The target is a carrier domain-containing protein from Actinomycetes, or possibly one domain of it. The site of interest spans helices and neighbouring loops, with a mix of hydrophobic, polar and charged side chains.

Target sequence: MRDITGVYGMNGAEQTAADVSGRLLDVLTEHLRGVPADVDWDTVALADLGLDSMAAIELVITIEDTFGVQFRDELLVRETFATFASLESAVREMARPQ

The binder is a nanobody, which starts as: QVQLQESGGGLVQAGGSLRLSCAASGNPKRFLMLGWYRQAPGKEREFVAGIDFIGTEKYADSVKGRFTISRDNAKNTVYLQMNSLKPEDTAVYYCAVRAIRSGSEPSPTSYWGQGTQVTVSS

Numbering runs sequentially along each chain and follows no antibody scheme. Mutations are always in the binder, within its binding loops CDR1, CDR2 and CDR3. Every structure and outcome here is computed rather than measured, with each effect resting on how a structure prediction rates the interface.

Problem: The starting design, our first running best, has no reliably predicted position on the target, so its contacts are unknown. If Thr56→Arg in CDR2, with Gly103→Ala and Pro106→Ile in CDR3, were the only differences, would binding remain the same?

Solution: No, it is predicted to decrease. The variant cannot be placed reliably either, so no contacts explain the drop.

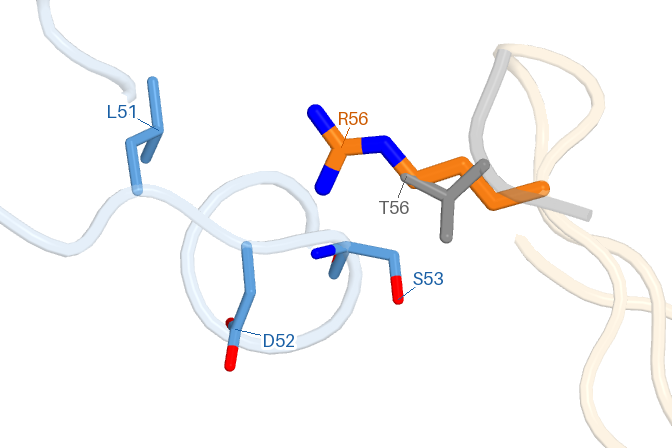
Thr56→Arg with target Leu51, Asp52 and Ser53, showing the old side chain in gray, the new in orange and target residues in blue. Only one of the repeated predictions is pictured each time, with dashes for its possible hydrogen bonds; only those that persist from model to model count as bonds in the text.

Problem: The next step pairs Phe31→Tyr in CDR1 with Gly103→Leu in CDR3. Would you keep this variant or drop it?

Solution: Drop it; predicted binding suffers. With the binder's position still uncertain, the cause is unclear.

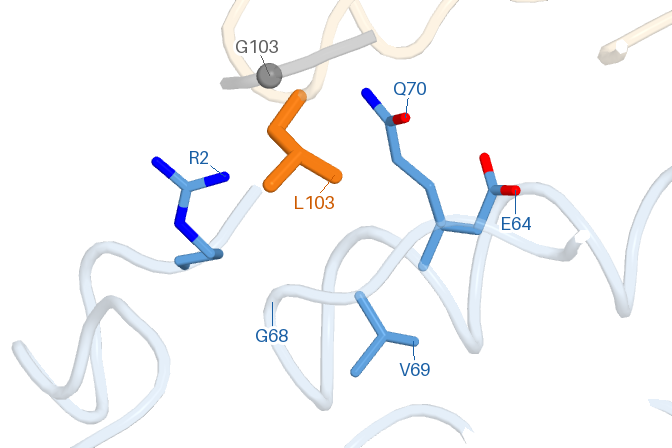
Gly103→Leu with target Glu64, Val69 and Gln70, the old binder overlaid on the new pose.

Problem: Asp52→Glu lengthens an acidic side chain in CDR2, and Pro106→Gln removes a rigid ring from CDR3. Does the pair hurt binding?

Solution: Yes, it hurts modelled binding. Again there is no trustworthy interface to interpret.

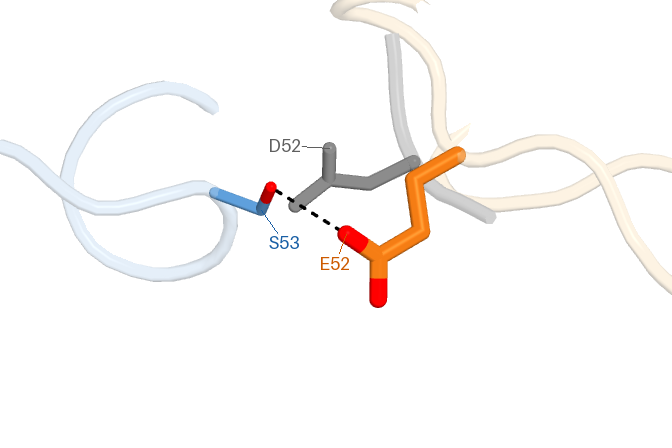
Asp52→Glu with target Ser53.

Problem: Would binding remain the same with Lys29→Tyr, Asp52→Gly and Gly103→Pro, one mutation in each loop?

Solution: No, it is expected to fall. Glycine and proline alter backbone flexibility, but no dependable structure shows whether that matters here. The starting design remains the running best.

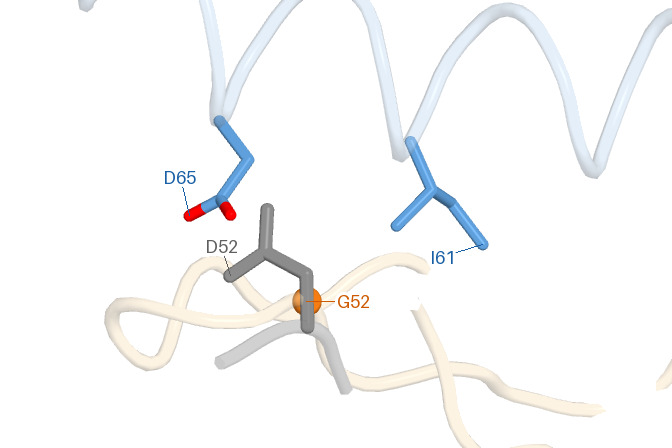
Asp52→Gly with target Ile61 and Asp65, the old binder overlaid on the new pose.

Problem: Lys29→Ser removes a positive charge from CDR1, and Gly55→Ala adds a methyl group to CDR2. Would you keep the pair or drop it?

Solution: Keep it; predicted binding improves, and this becomes the running best. The binder now takes a definite position, with its Ser29 grazing target Asp73 and its Ala55 grazing target Arg78. Such light contacts hardly explain the gain, so one or both mutations may instead help the loops adopt a suitable shape.

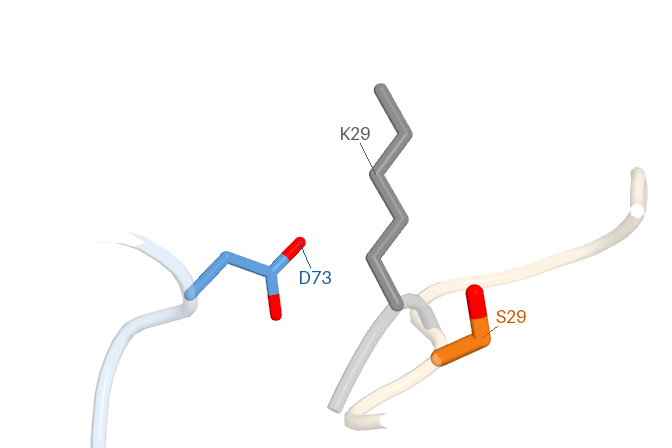
Lys29→Ser with target Asp73.

Problem: In CDR3, Ser102 brushes target Gln70, and Pro108 rests against target Ile61. Do Ser102→Thr and Pro108→Val hurt binding?

Solution: No, computed binding is essentially unchanged, and the running best stays. Thr102 keeps the faint contact, while Val108 only skims target Ile61. Binder Phe53 gains a backbone-to-backbone hydrogen bond with target Arg78, which may offset the looser packing.

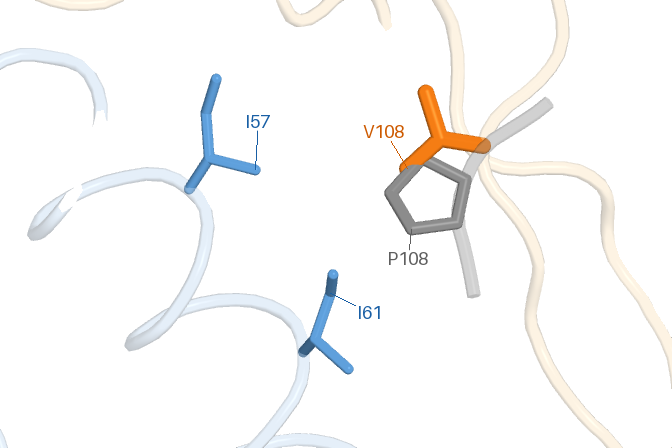
Pro108→Val with target Ile57 and Ile61.

Problem: Arg30 in CDR1 forms a salt bridge with target Glu64 and lies against target Gln70 and Leu76. Binder Ala55 grazes target Arg78, and the backbone of binder Gly103 hydrogen-bonds to target Gln70. With Arg30→Lys, Ala55→Thr and Gly103→Ser, would binding remain the same?

Solution: No, it is predicted to decrease, and the binder's position becomes uncertain again. Lysine keeps the charge but lacks arginine's flat, branched hydrogen-bonding tip. That could matter, though either of the other mutations could also be responsible.

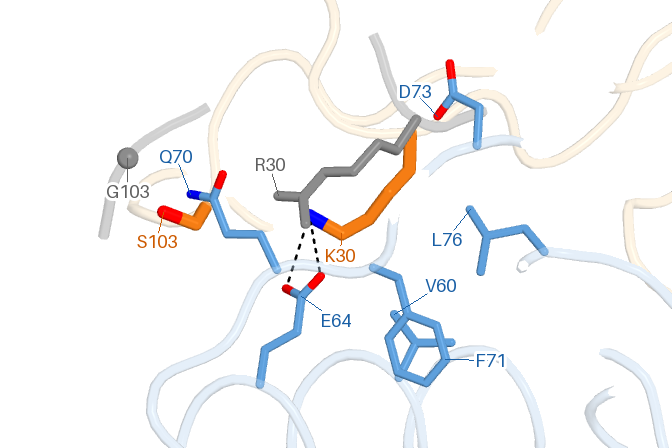
Arg30→Lys and Gly103→Ser with target Glu64, Gln70 and Leu76.

Problem: Ile54 in CDR2 sits against target Ala56 and Arg78, and its backbone hydrogen-bonds to the latter. Ile100 in CDR3 only just reaches target Val60, Ile61 and Glu64. Would you keep or drop a variant with Ile54→Leu and Ile100→Leu?

Solution: Keep it; predicted binding improves greatly, giving a new running best. Leu54 retains the hydrogen bond and nestles against target Ala56 and Phe81, while Leu100 settles onto target Val60, Glu64 and Leu76. Binder Arg30 adds two hydrogen bonds, one to the backbone of target Phe71 and one from its own backbone to target Asp73. Leucine branches farther from the backbone than isoleucine, which probably fits these largely hydrophobic surfaces better, though the two contributions cannot be separated.

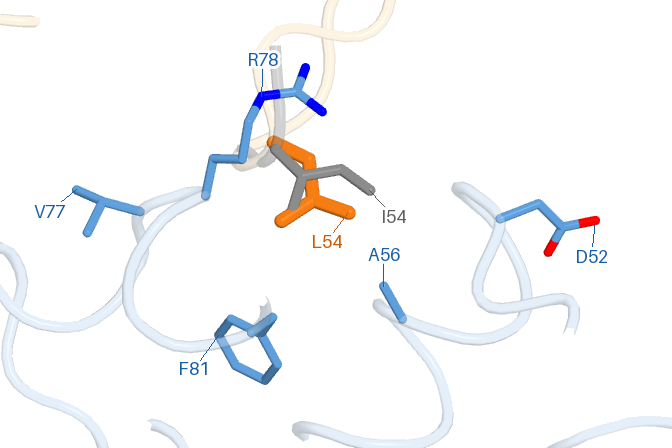
Ile54→Leu with target Ala56, Arg78 and Phe81.

Problem: Ser29 in CDR1 lightly touches target Asp73, and Lys58 in CDR2 has no consistent partner. Do Ser29→Gly and Lys58→Arg hurt binding?

Solution: Yes, modelled binding weakens. Gly29 still grazes target Asp73, and Arg58 even hydrogen-bonds to target Ser53 and leans on target Met54. The contacts do not explain the loss, although glycine may loosen CDR1.

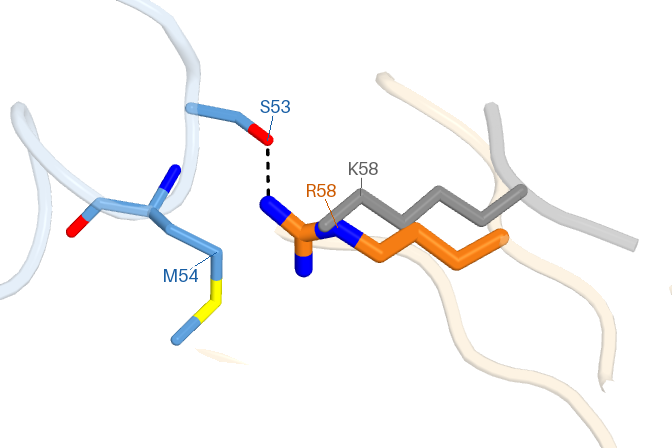
Lys58→Arg with target Ser53 and Met54.

Problem: Leu32 in CDR1 rests on target Ile57, Val60 and Ile61. In CDR2, Phe53 covers target Ala56, Ile57, Val60, Leu76 and Phe81, while Ala55 brushes target Arg78. Would binding remain the same after Leu32→Gln, Phe53→Ile and Ala55→Phe?

Solution: No, it is predicted to fall sharply, and no reliable complex emerges. A polar amide at position 32 and a smaller side chain at 53 probably cover this hydrophobic patch poorly, and a ring at 55 may add crowding.

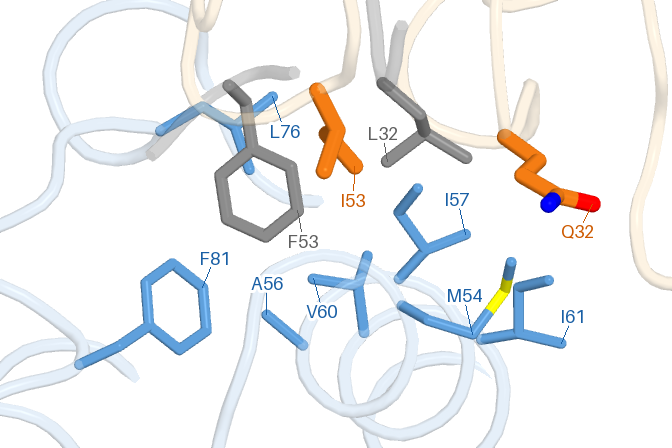
Phe53→Ile and Leu32→Gln with target Ile57, Val60, Ile61 and Phe81.

Problem: Pro28 and Ser29 in CDR1 both make glancing contact with target Asp73. Would you keep or drop the variant with Pro28→Arg and Ser29→Tyr?

Solution: Drop it; computed binding suffers. Arg28 finds no steady partner, and Tyr29 still only skims target Asp73. Binder Arg30 and Leu54 gain packing against target Leu76 and Leu51, respectively. However, Arg30 loses its backbone hydrogen bond to target Asp73 and its packing against target Gln70, and binder Leu100 slips off target Val60. The mutations may be disturbing how CDR1 presents Arg30.

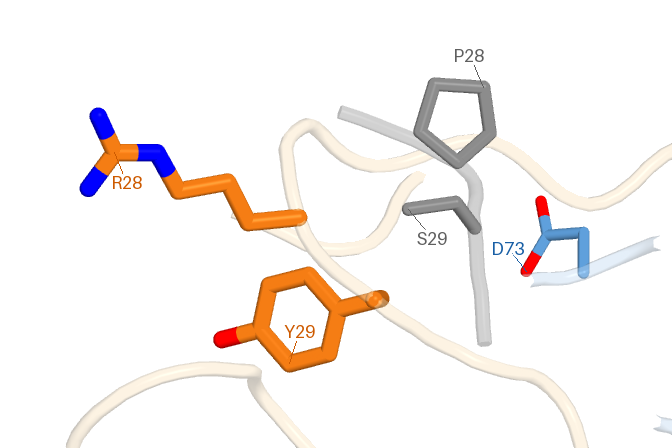
Ser29→Tyr and Pro28→Arg with target Asp73.

Problem: In CDR3, Arg98 and Glu105 make no lasting contact with the target, while Pro108 sits against target Ile61. Do Arg98→Thr, Glu105→Tyr and Pro108→Leu hurt binding?

Solution: No, they are predicted to help, and all three join the running best. Thr98 and Tyr105 also lack steady partners, but Leu108 spans target Ile57 and Ile61. Binder Arg30 and Leu32 gain packing against target Leu76, and binder Leu54 against target Leu51, while binder Leu100 gives up target Val60 and Leu76. Leucine's longer hydrophobic reach is a plausible reason, given that the shorter valine only skimmed this surface, but this step does not isolate it.

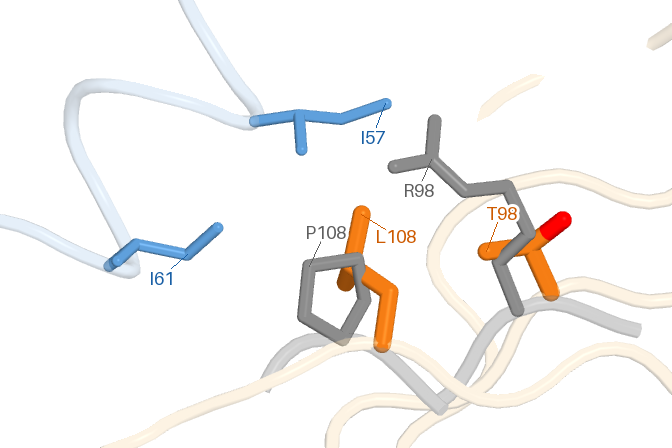
Pro108→Leu and Arg98→Thr with target Ile57 and Ile61.

Problem: Binder Arg30 now engages target Glu64, Phe71, Asp73 and Leu76, and binder Phe53 still covers its hydrophobic patch. If Arg30→Lys and Phe53→Leu were the only differences from the running best, would binding remain the same?

Solution: No, modelled binding drops steeply, and the binder has no clear placement. Both mutations preserve general character, positive or hydrophobic, which suggests that exact shape matters at one or both positions.

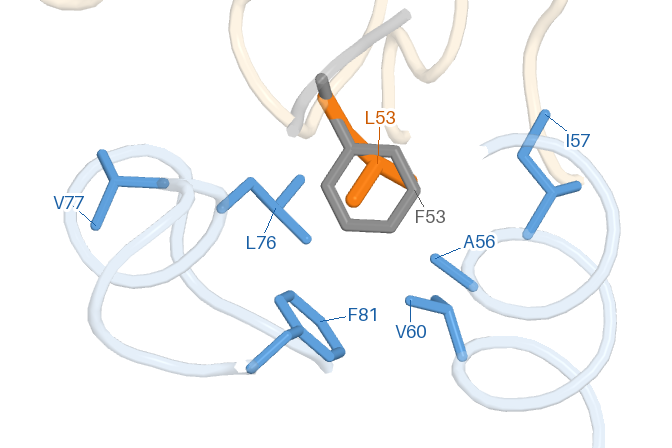
Phe53→Leu with target Ala56, Ile57, Val60, Leu76 and Phe81.

Problem: Asp52 in CDR2 touches and hydrogen-bonds to target Ser53. Binder Phe53 occupies the hydrophobic patch, and binder Leu108 lies across target Ile57 and Ile61. Would you keep or drop a variant with Asp52→Tyr, Phe53→Trp and Leu108→Ile?

Solution: Drop it; predicted binding suffers badly, leaving no dependable contacts to inspect. Two larger neighbouring side chains may overcrowd CDR2 while sacrificing the aspartate's hydrogen bond. Any effect of Ile108 is hidden among these changes.

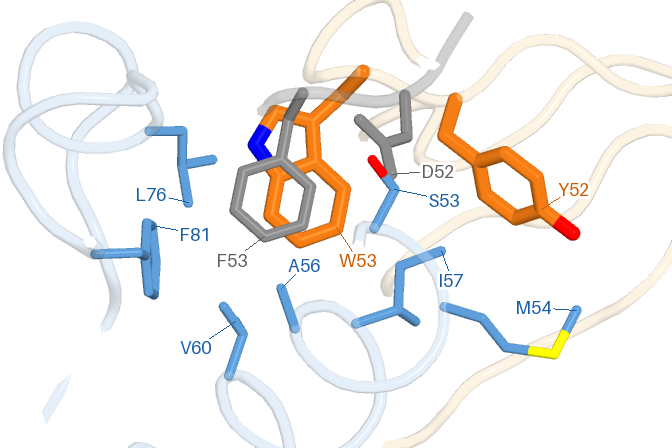
Phe53→Trp and Asp52→Tyr with target Ser53, Ile57, Val60 and Phe81.

Problem: In CDR1, Arg30 holds its salt bridge to target Glu64 and hydrogen bonds to target Phe71 and Asp73, while Leu32 meets target Ile57 and Leu76. Do Arg30→Tyr and Leu32→Ile hurt binding?

Solution: Yes, they hurt computed binding severely. Tyr30 lies against target Asp73 and Leu76 and hydrogen-bonds to the latter's backbone, while Ile32 keeps only target Ile57. Binder Arg101 takes over the salt bridge and leans on target Gln70, and binder Leu100 shifts from target Glu64 to Ile61. Binder Leu54 and Pro106 lose their packing against target Leu51 and Ile61, respectively. A substitute salt bridge apparently cannot make up for the original network.

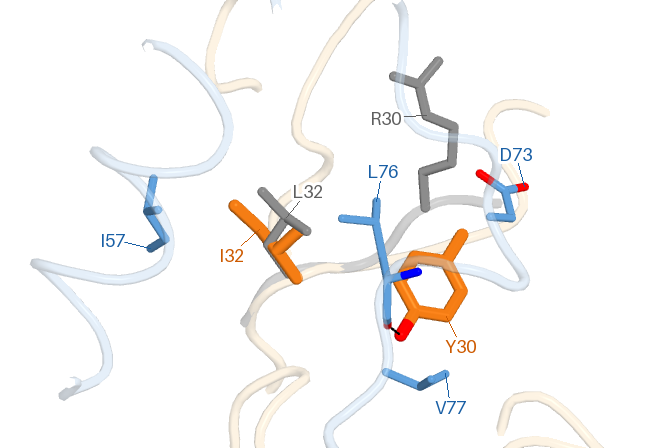
Arg30→Tyr and Leu32→Ile with target Ile57, Asp73 and Leu76, the old binder overlaid on the new pose.

Problem: In CDR2, Asp52 hydrogen-bonds to target Ser53, and Phe53 sits among five nonpolar target side chains. Would binding remain the same with Asp52→Ser and Phe53→Tyr?

Solution: No, a large decrease is predicted, and the complex becomes uncertain. Tyrosine may push a hydroxyl into a spot with no hydrogen-bond partner, and serine may be too short to replace aspartate.

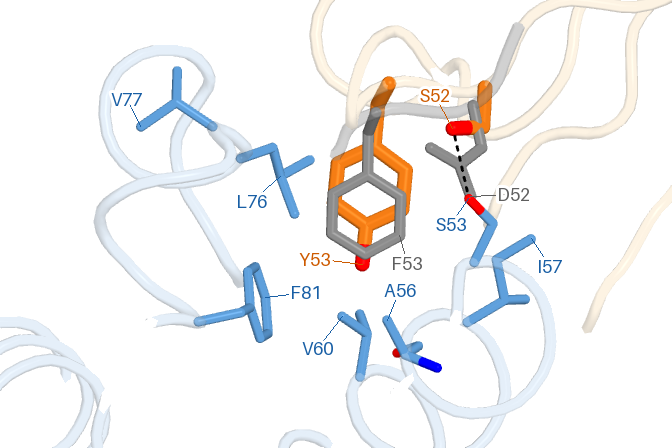
Phe53→Tyr and Asp52→Ser with target Ser53, Val60, Leu76 and Phe81.

Problem: Leu54 in CDR2 contacts target Leu51, Ala56 and Phe81, with a backbone hydrogen bond to target Arg78. Leu100 in CDR3 rests on target Glu64. Would you keep or drop Leu54→Ile with Leu100→Asn?

Solution: Drop it; expected binding suffers greatly, and the binder loses its defined position. This step removes both leucines that arrived with the earlier large gain, supporting the idea that at least one provides an important fit.

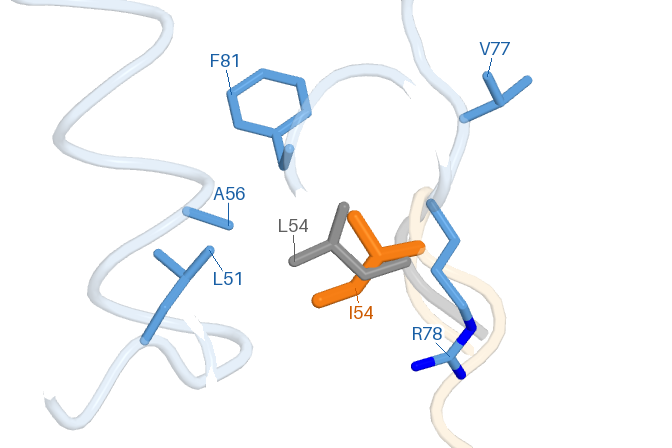
Leu54→Ile with target Leu51, Ala56, Arg78 and Phe81.

The overall best design carries Lys29→Ser, Ile54→Leu, Gly55→Ala, Arg98→Thr, Ile100→Leu, Glu105→Tyr and Pro108→Leu. It has a confidently modelled interface and is predicted to bind far better than the start.

Its sequence is: QVQLQESGGGLVQAGGSLRLSCAASGNPSRFLMLGWYRQAPGKEREFVAGIDFLATEKYADSVKGRFTISRDNAKNTVYLQMNSLKPEDTAVYYCAVTALRSGSYPSLTSYWGQGTQVTVSS

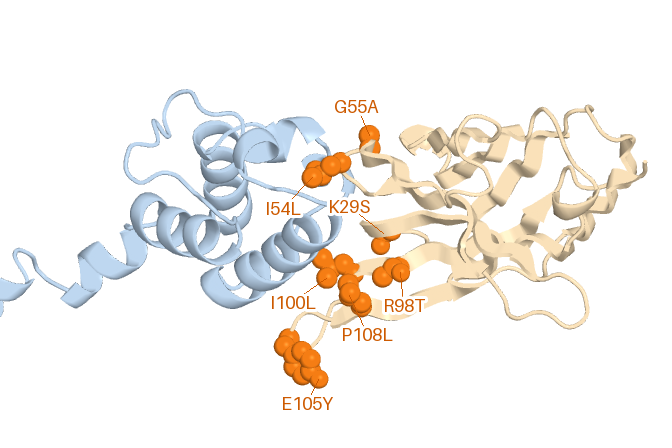
The final complex, with the target pale blue, the binder pale orange and side chains that differ from the start as orange spheres.

Against this target, the predictions favor a closely fitted hydrophobic centre. Binder Phe53 covers target Ala56, Ile57, Val60, Leu76 and Phe81. Leucines surround it, with binder Leu32 on target Ile57 and Leu76, binder Leu54 on target Leu51, Ala56 and Phe81, and binder Leu108 on target Ile57 and Ile61. Binder Leu100 and Pro106 extend the packing to the area around target Glu64.

At the rim, they favor specific polar partners. Binder Arg30 ties together target Glu64, Phe71 and Asp73, while binder Asp52 and Ser102 hydrogen-bond to target Ser53 and Gln70, respectively.

They disfavor variants that replace binder Arg30 or Asp52, resize binder Phe53 or add a hydroxyl to it, or trade the leucines at binder positions 32, 54 and 100 for isoleucine or, at 32 and 100, a polar amide. Those mutations all come in combinations, so individual blame remains an inference, but even conservative swaps at this interface can bring large changes in predicted binding.